# A nanobody against prefoldin subunit alpha

The target is prefoldin subunit alpha from Methanosarcinaceae.

Target sequence: MAEVSEEIRNLAARHQEFQRQAEALRQEMSMVQASIASCDQAIATINELKAASEAGRAAETMVPVGFGSYVYAEVKNPDKVVVNLGAGFSAEETAEAAVETLNRRKEQLTKILEQMNASLTKIAQGMQALETEAAKIQPGQA

Starting nanobody, numbered sequentially along the chain: DVQLQESGGGLVQAGGSLRLSCAASGSISDLDIVGWWRQAPGKEREFVARIILPEYIRLADSVKGRFTISIDSAENTLALQMNRLKPEDTAVYYCFAFQGEFYWGQGTQVTVSS

Predicted complex (target, then binder):
Amino acid sequence: MAEVSEEIRNLAARHQEFQRQAEALRQEMSMVQASIASCDQAIATINELKAASEAGRAAETMVPVGFGSYVYAEVKNPDKVVVNLGAGFSAEETAEAAVETLNRRKEQLTKILEQMNASLTKIAQGMQALETEAAKIQPGQA
Amino acid sequence: DVQLQESGGGLVQAGGSLRLSCAASGSISDLDIVGWWRQAPGKEREFVARIILPEYIRLADSVKGRFTISIDSAENTLALQMNRLKPEDTAVYYCFAFQGEFYWGQGTQVTVSS
């Protein structure tokens, strides 16, 4: 009786750990998805400003000045983009190089998201295995 | 398989600073994501800060401007610099990493007294 109760507590603790891992993983997945969307937005903005400049139109944007207020500004050189390269470094790149860098980052994030989905599946399988093992000890317990 | 070890927790007065460190069994630069979560007494574990390697940093709104997350490549550690600490920052702080799976440290206690 005491050995069975301890075994059930051990299974429950392992199951709870899987639940915590799944919750954290889902929250991180949401943040990775937001990062992918941010990459897409940056790429779209760079391409739009470059296309406007090449067509002879003003490459305009709004620049925040604080307290939810903005000024309109014309981007003088939309072919100069400062891109975060990692490890605390940023570099000035052409618009084409910046888009390529952002696309590579989006590919990295997409692969991480795929791995996170696979990890979530493994956690679900692990939880199911623990539930099956617990049922062998206490049949009919849900 | 990645093993994580936190250090640097302790008791500090409100307004003070602490620096947390997290050592990893393998190279931190080989991981996809590293960061910090915390759990206050009676609350659910909450996100604090993360780096998507090599350097995409995100902090929780509640700690922006006060906390800094960084990697020390020479020491192979993840750090969390916590400034202007408040009593509501009192929690167990967990280092985490993702590389195909999530990995968690055991946690280090941070207590901020009034």

All structures and effects described here come from computer models, and none has been checked by experiment.

## CDR1 and the tip of CDR3

Q: The starting nanobody is the parent, meaning the best design so far. Its I33, in CDR1, grazes target E28, V32, I112 and M116. Should I worry that I33R might wreck binding?

A: Yes, binding is predicted to worsen greatly, and the model cannot place this design reliably. A long, charged side chain probably suits these mostly hydrophobic surroundings poorly, even with target E28 nearby.

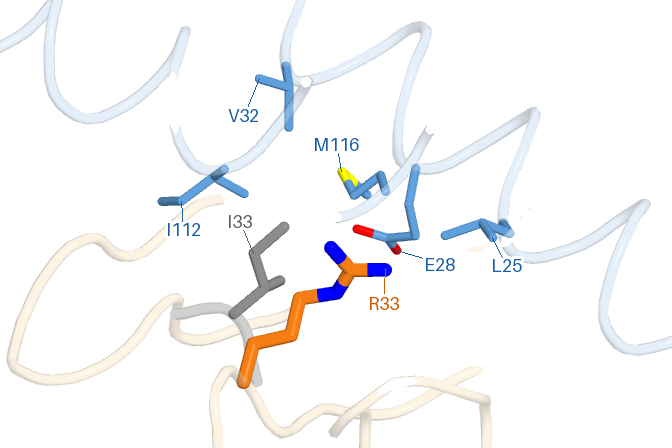
I33R near target E28, V32, I112 and M116, with the old side chain gray, the new one orange and target residues blue. Here and below, any dashes link polar atoms that lie close in one sampled model; the description keeps to bonds found in a majority of the models.

Q: Consider I33Y, F98W and F102W together. Besides I33's light contacts, CDR3's F98 rests on target L25, I112, Q115 and M116, and its F102 on target A24, L25 and E28. Does the combination raise, lower or preserve binding?

A: It lowers predicted binding sharply, leaving no dependable pose. Every side chain grows, so crowding is plausible, but this design cannot single out a culprit.

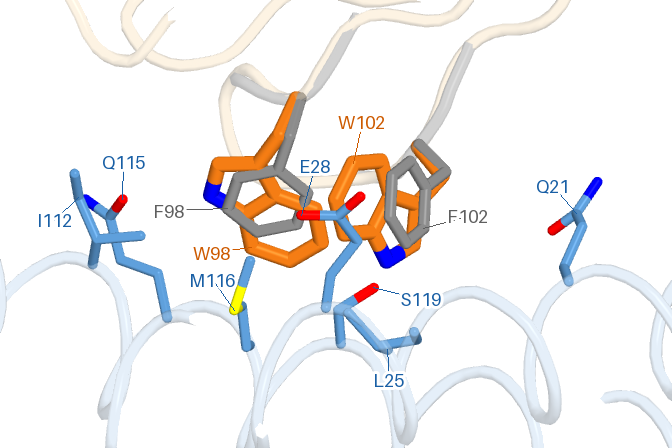
F98W and F102W, laid onto the parent's pose, near target L25, E28, I112, Q115 and M116.

Q: G100 in CDR3 just brushes target Q115 and S119. Is the G100D design a stronger binder?

A: No, it is predicted to be weaker, and its placement is uncertain. The loop may need glycine's flexibility, or an acid may be unwelcome here.

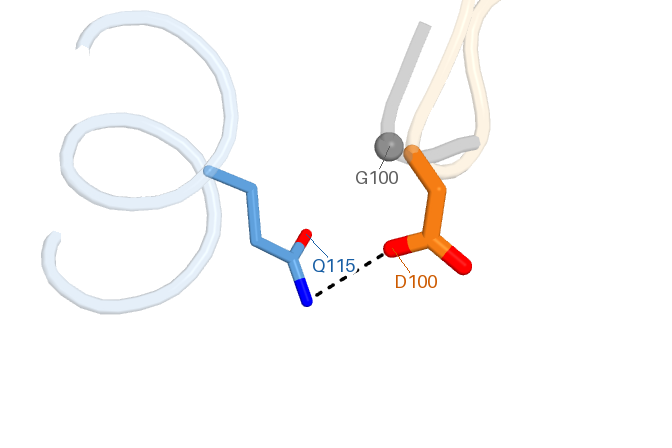
G100D beside target Q115.

Q: Give me a call on I33T, again at the isoleucine that skims target E28, V32, I112 and M116: keep, cut or indifferent?

A: Cut; predicted binding worsens, though less than with arginine, and no trustworthy pose emerges. Threonine keeps the branched shape but is smaller and polar. Both results suggest that this position prefers a hydrophobic side chain.

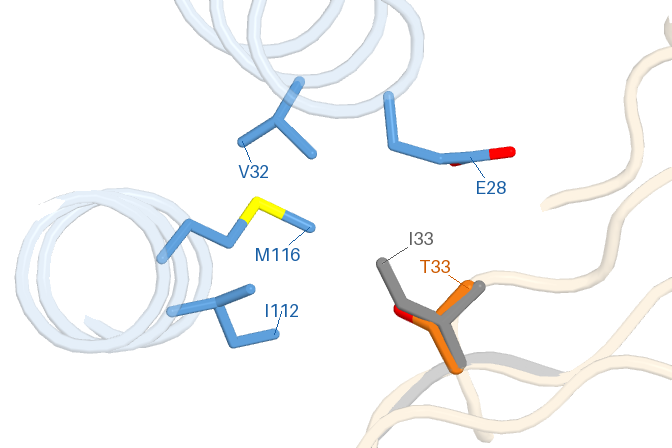
I33T, laid onto the parent's pose, near target E28, V32, I112 and M116.

Q: D32 in CDR1 lies against target I112. Does D32S make this a better binder?

A: No, a much worse one in the prediction, with no settled pose. One contact with an isoleucine hardly explains so large a loss; aspartate may also help shape CDR1.

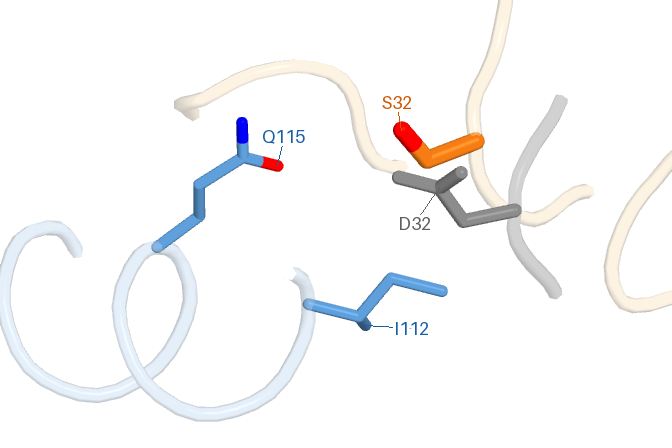
D32S near target I112 and Q115.

## CDR3 against the target helices

Q: F98 nestles among target L25, I112, Q115 and M116. Pick the right word for binding with F98W alone: stronger or weaker?

A: Neither; it is predicted to be about equal, so the parent stays. W98 keeps target L25, Q115 and M116 and trades I112 for S119, while binder R58 gains contact with target M31. The site appears to accept a larger aromatic ring without rewarding it.

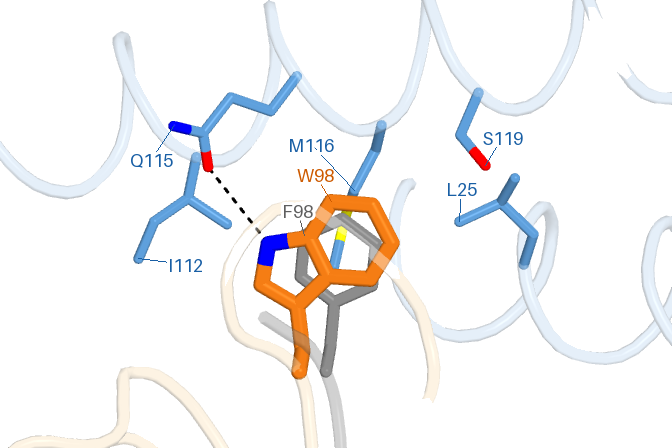
F98W among target L25, I112, Q115, M116 and S119.

Q: F98M replaces that same ring between target L25, I112, Q115 and M116. I'm worried it might wreck binding. Should I be?

A: Yes, predicted binding falls steeply and the model finds no convincing pose. Methionine is hydrophobic but flexible. Since tryptophan is tolerated, a broad, rigid face probably matters here.

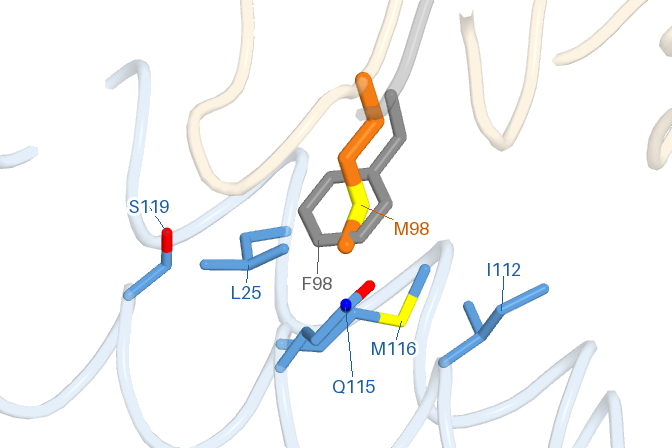
F98M among target L25, I112, Q115, M116 and S119.

Q: Consider F102L, which replaces the ring lying on target A24, L25 and E28. Does it raise, lower or preserve binding?

A: It raises predicted binding greatly, and this design becomes the parent. L102 sits against target A24 and makes a backbone hydrogen bond to target Q21. An unfavorable approach between binder R45 and target R20, both positive, also disappears in this model. The smaller side chain may let the loop settle better against the helix.

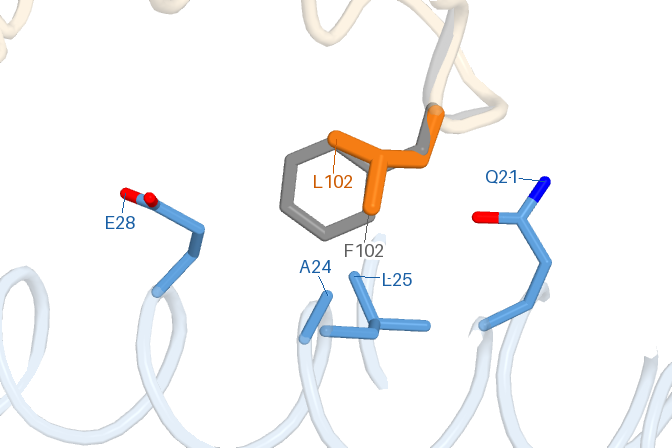
F102L near target Q21, A24, L25 and E28.

## Across the CDR loops

Q: In the F102L parent, D32 still leans on target I112. Is the D32G design a stronger binder?

A: No, the prediction is weaker. G32 hardly reaches target I112, and new contacts from binder F98 to target S119 and binder L102 to target Q21 do not compensate. As with serine, removing the aspartate may cost both contact and loop shape.

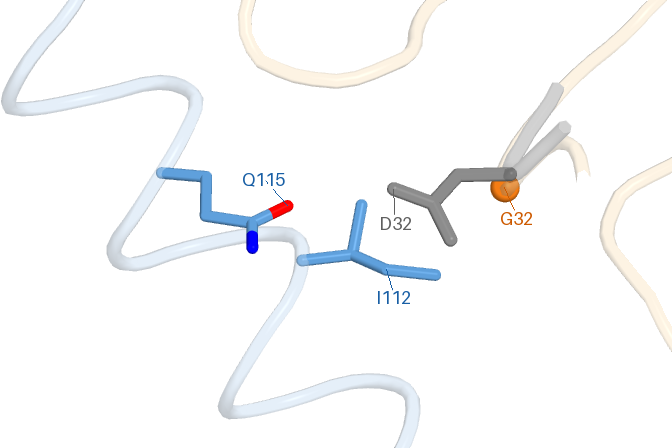
D32G near target I112 and Q115.

Q: The parent's I33 meets target M116. In CDR2, L53 grazes target Q108 and Y56 rests on target S35. What is the call on I33L, L53H and Y56R together: keep, cut or indifferent?

A: Cut; predicted binding worsens greatly. L33 touches target I112 and M116, H53 only brushes target Q108, and binder F98 exchanges target I112 for S119. R56 brings a positive charge close to target R105. That repulsion is a reasonable suspect, although it is not isolated.

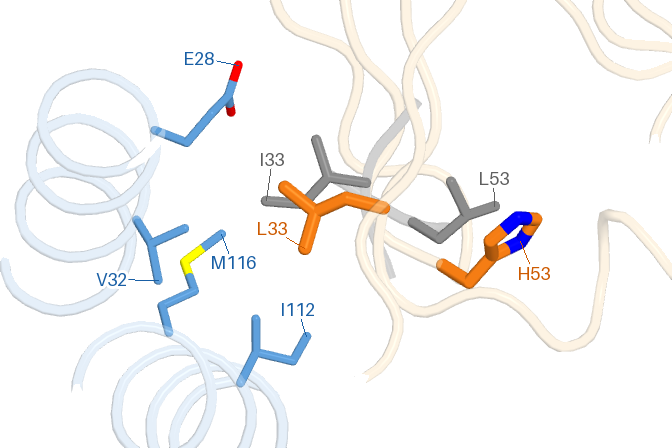
I33L and L53H, with target E28, V32, I112 and M116.

Q: Y56 touches target S35, F98 sits among target L25, I112, Q115 and M116, and L102 meets target A24 and hydrogen-bonds through the backbone to Q21. Do Y56D, F98L and L102W together make a better binder?

A: No, a far worse one by prediction, and the model cannot dock it with confidence. Losing the ring at 98 and restoring bulk at 102 both run against earlier results, but the new acid could also contribute.

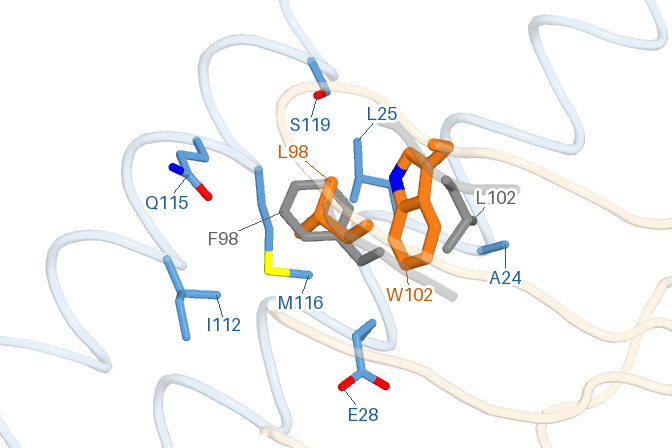
F98L and L102W near target A24, L25, E28, I112, Q115 and M116.

## CDR2 and CDR3 at the interface

Q: P54 in CDR2 lies against target G86 and R105. Pick the word for binding with P54L: stronger or weaker?

A: Stronger, the model predicts, and P54L joins F102L in the parent. L54 itself only skims target G86 and A87. The gains are next door: binder L53 now rests on target L109 and I112, and binder E55 forms a salt bridge with target R105. Removing proline's backbone constraint probably lets the loop reposition.

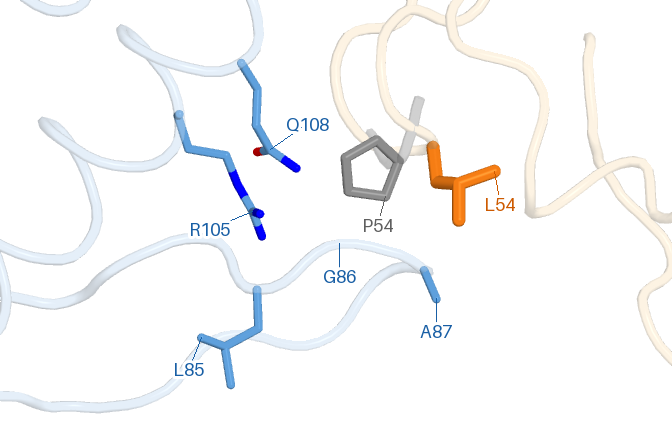
P54L near target L85, G86, A87, R105 and Q108.

Q: F98Y adds a hydroxyl to the ring that contacts target L25, I112, Q115 and M116. Should I worry about binding?

A: Yes, it is predicted to worsen. Y98 keeps those contacts and hydrogen-bonds to target S119 and the backbone of target Q115 and M116. Binder G100 also gains a backbone hydrogen bond to target S119. The contacts do not explain the loss, though burying a hydroxyl may cost more than its bonds return.

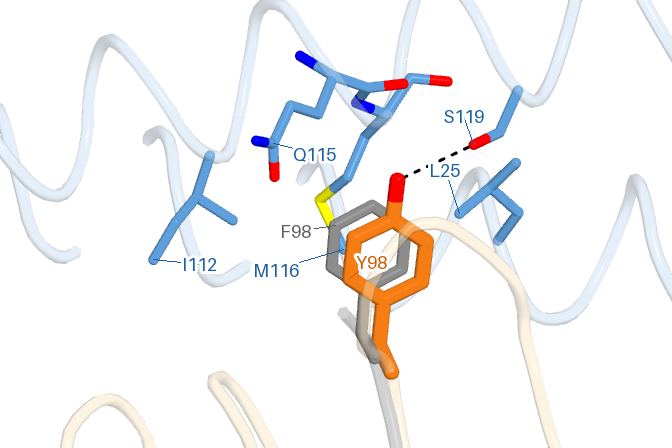
F98Y among target L25, I112, Q115, M116 and S119.

Q: Consider E55W, Y56L and R58S together in CDR2. E55 touches target N84 and G86 and forms a salt bridge with R105. Y56 grazes target C39, R105 and L109, and R58 rests on target M31. Is binding raised, lowered or preserved?

A: It is raised in the prediction, and all three replacements pass into the parent. W55 lies against target R105, while L56 only brushes target S35 and S58 only brushes target M31. An aromatic face can pair well with arginine, which may make up for the lost salt bridge, but the credit belongs to the set.

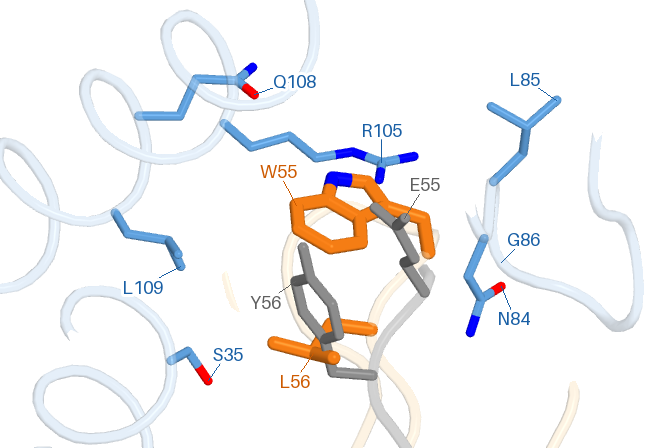
E55W and Y56L near target S35, N84, G86, R105 and L109.

Q: The parent's L102 now sits on target A24 and L25. Is the L102Y design a stronger binder?

A: No, it is computed to be weaker. Y102 keeps target L25 but trades A24 for E28. Tyrosine and phenylalanine both trail leucine, suggesting that a ring is too bulky to seat well here.

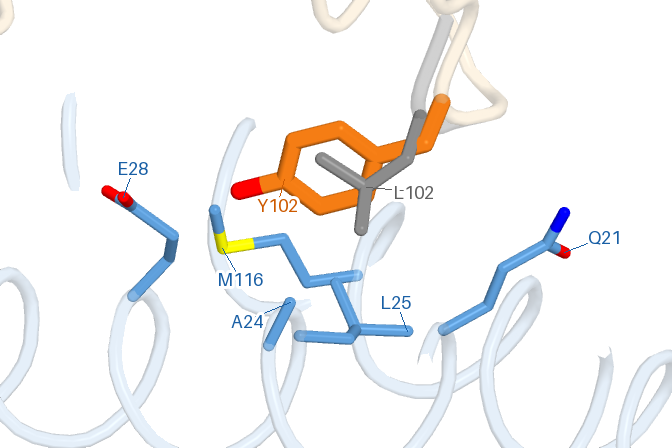
L102Y near target Q21, A24, L25, E28 and M116.

Q: R50 in CDR2 touches target M31 and forms a salt bridge with target E28. F96 in CDR3 also lies on that glutamate, and F98 contacts target L25, I112, Q115 and M116. Give me a call on R50H, F96Y and F98L together: keep, cut or indifferent?

A: Cut; modelled binding worsens. H50 keeps target M31 but offers E28 a hydrogen bond instead of a salt bridge. Y96 stays on target E28, while L98 retains only target M116. Elsewhere, binder I33 and F47 gain contacts, but binder L102 leaves target A24 and binder E44 nears the like-charged target E23. The lost bridge and thinner packing could both contribute.

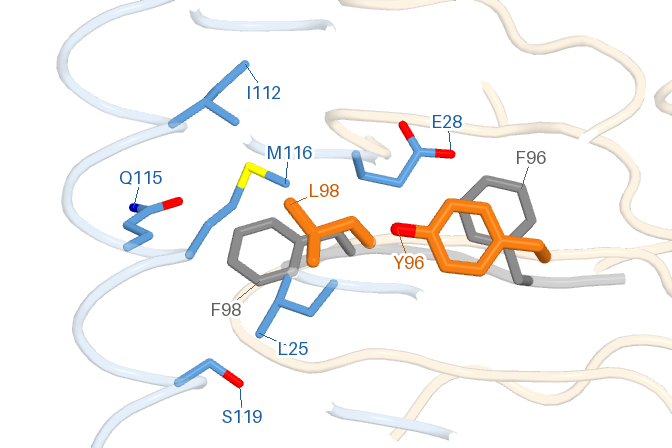
F98L and F96Y near target L25, E28, I112, Q115 and M116.

Q: Does L102I, at the leucine resting on target A24 and L25, make this a better binder?

A: No, predicted binding is about the same, so the parent keeps leucine. I102 holds both contacts and adds target Q21, while framework W37 on the binder settles against target E28. A branched aliphatic side chain of this size seems sufficient.

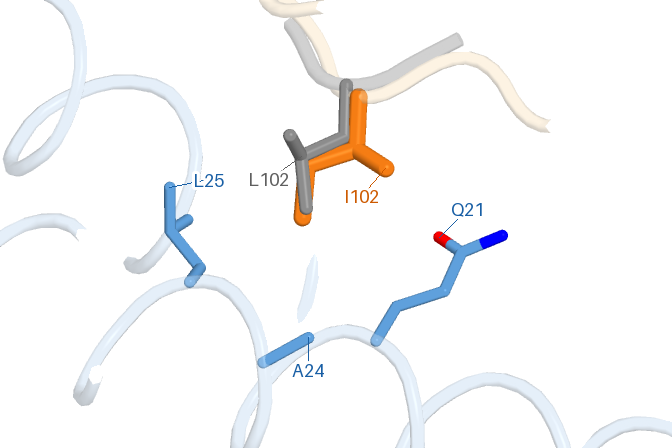
L102I beside target Q21, A24 and L25.

Q: L53 rests on target Q108 and I112, F96 on target E28, and F98 on target L25, I112, Q115 and M116. Pick the word for binding with L53A, F96E and F98E together: stronger or weaker?

A: Weaker, by prediction, and the pose shifts. A53 makes a backbone hydrogen bond to target R105, but neither new glutamate keeps a steady contact. Binder W37 loses target A24, Q27 and E28, and binder E46 approaches the like-charged target E17, despite new contacts from binder D32 and I52. Placing acids by target E28 and a hydrophobic patch probably hurts, though the shortened side chain at 53 may share the blame.

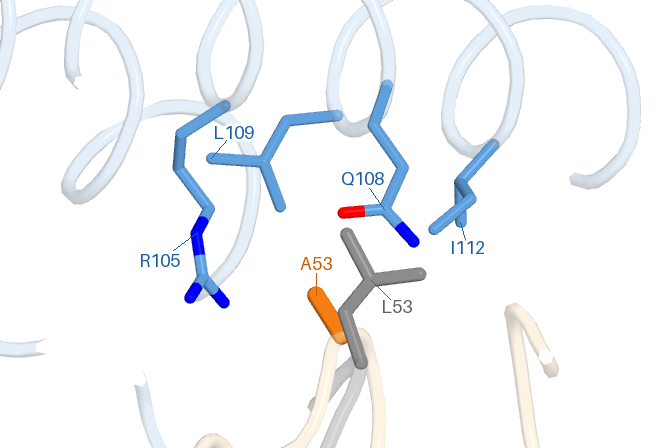
L53A near target R105, Q108, L109 and I112.

## What this target wants from a binder

The best design carries F102L, P54L, E55W, Y56L and R58S. It is predicted to bind far better than the starting nanobody, with a confidently modelled interface.

Its sequence: DVQLQESGGGLVQAGGSLRLSCAASGSISDLDIVGWWRQAPGKEREFVARIILLWLISLADSVKGRFTISIDSAENTLALQMNRLKPEDTAVYYCFAFQGELYWGQGTQVTVSS

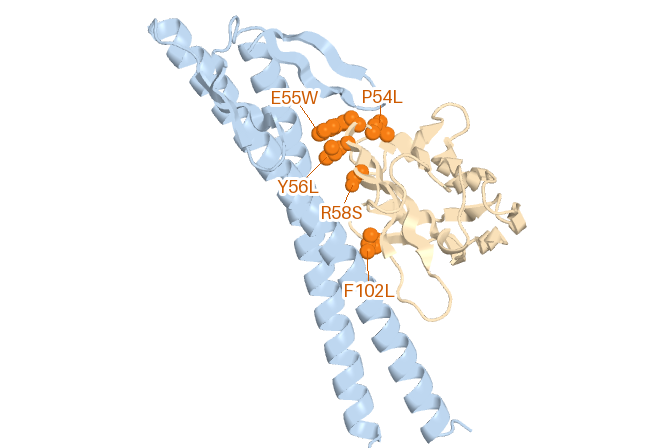
The whole final complex, with the target pale blue, the binder pale orange and side chains that differ from the start as orange spheres.

The predictions favor hydrophobic cover for the target's helices. Binder position 98 does best with an aromatic ring against target L25, I112, Q115 and M116: phenylalanine serves, and tryptophan is about equal. Position 102 favors leucine or isoleucine over target A24 and L25. Binder F96, W37 and W104 extend the cover across target Q21, A24, Q27 and E28, with the tryptophans also supplying hydrogen bonds.

The favored design pairs charges too, binder R50 with target E28 and binder E101 with target K122, though neither pair is tested alone. Binder R45 again lies near the like-charged target R20. In CDR2, the models favor leucine over proline at 54, with L53 on target Q108 and I112. W55 meets target R105, and its support comes only in company with L56 and S58.

The predictions favor keeping binder D32, I33 and G100, however modest their contacts look. They argue against methionine or tyrosine at 98, phenylalanine or tyrosine at 102, and arginine or threonine at 33. Less certainly, since the evidence comes from combined replacements, they discourage acids at 96 and 98 and a positive charge facing target R105.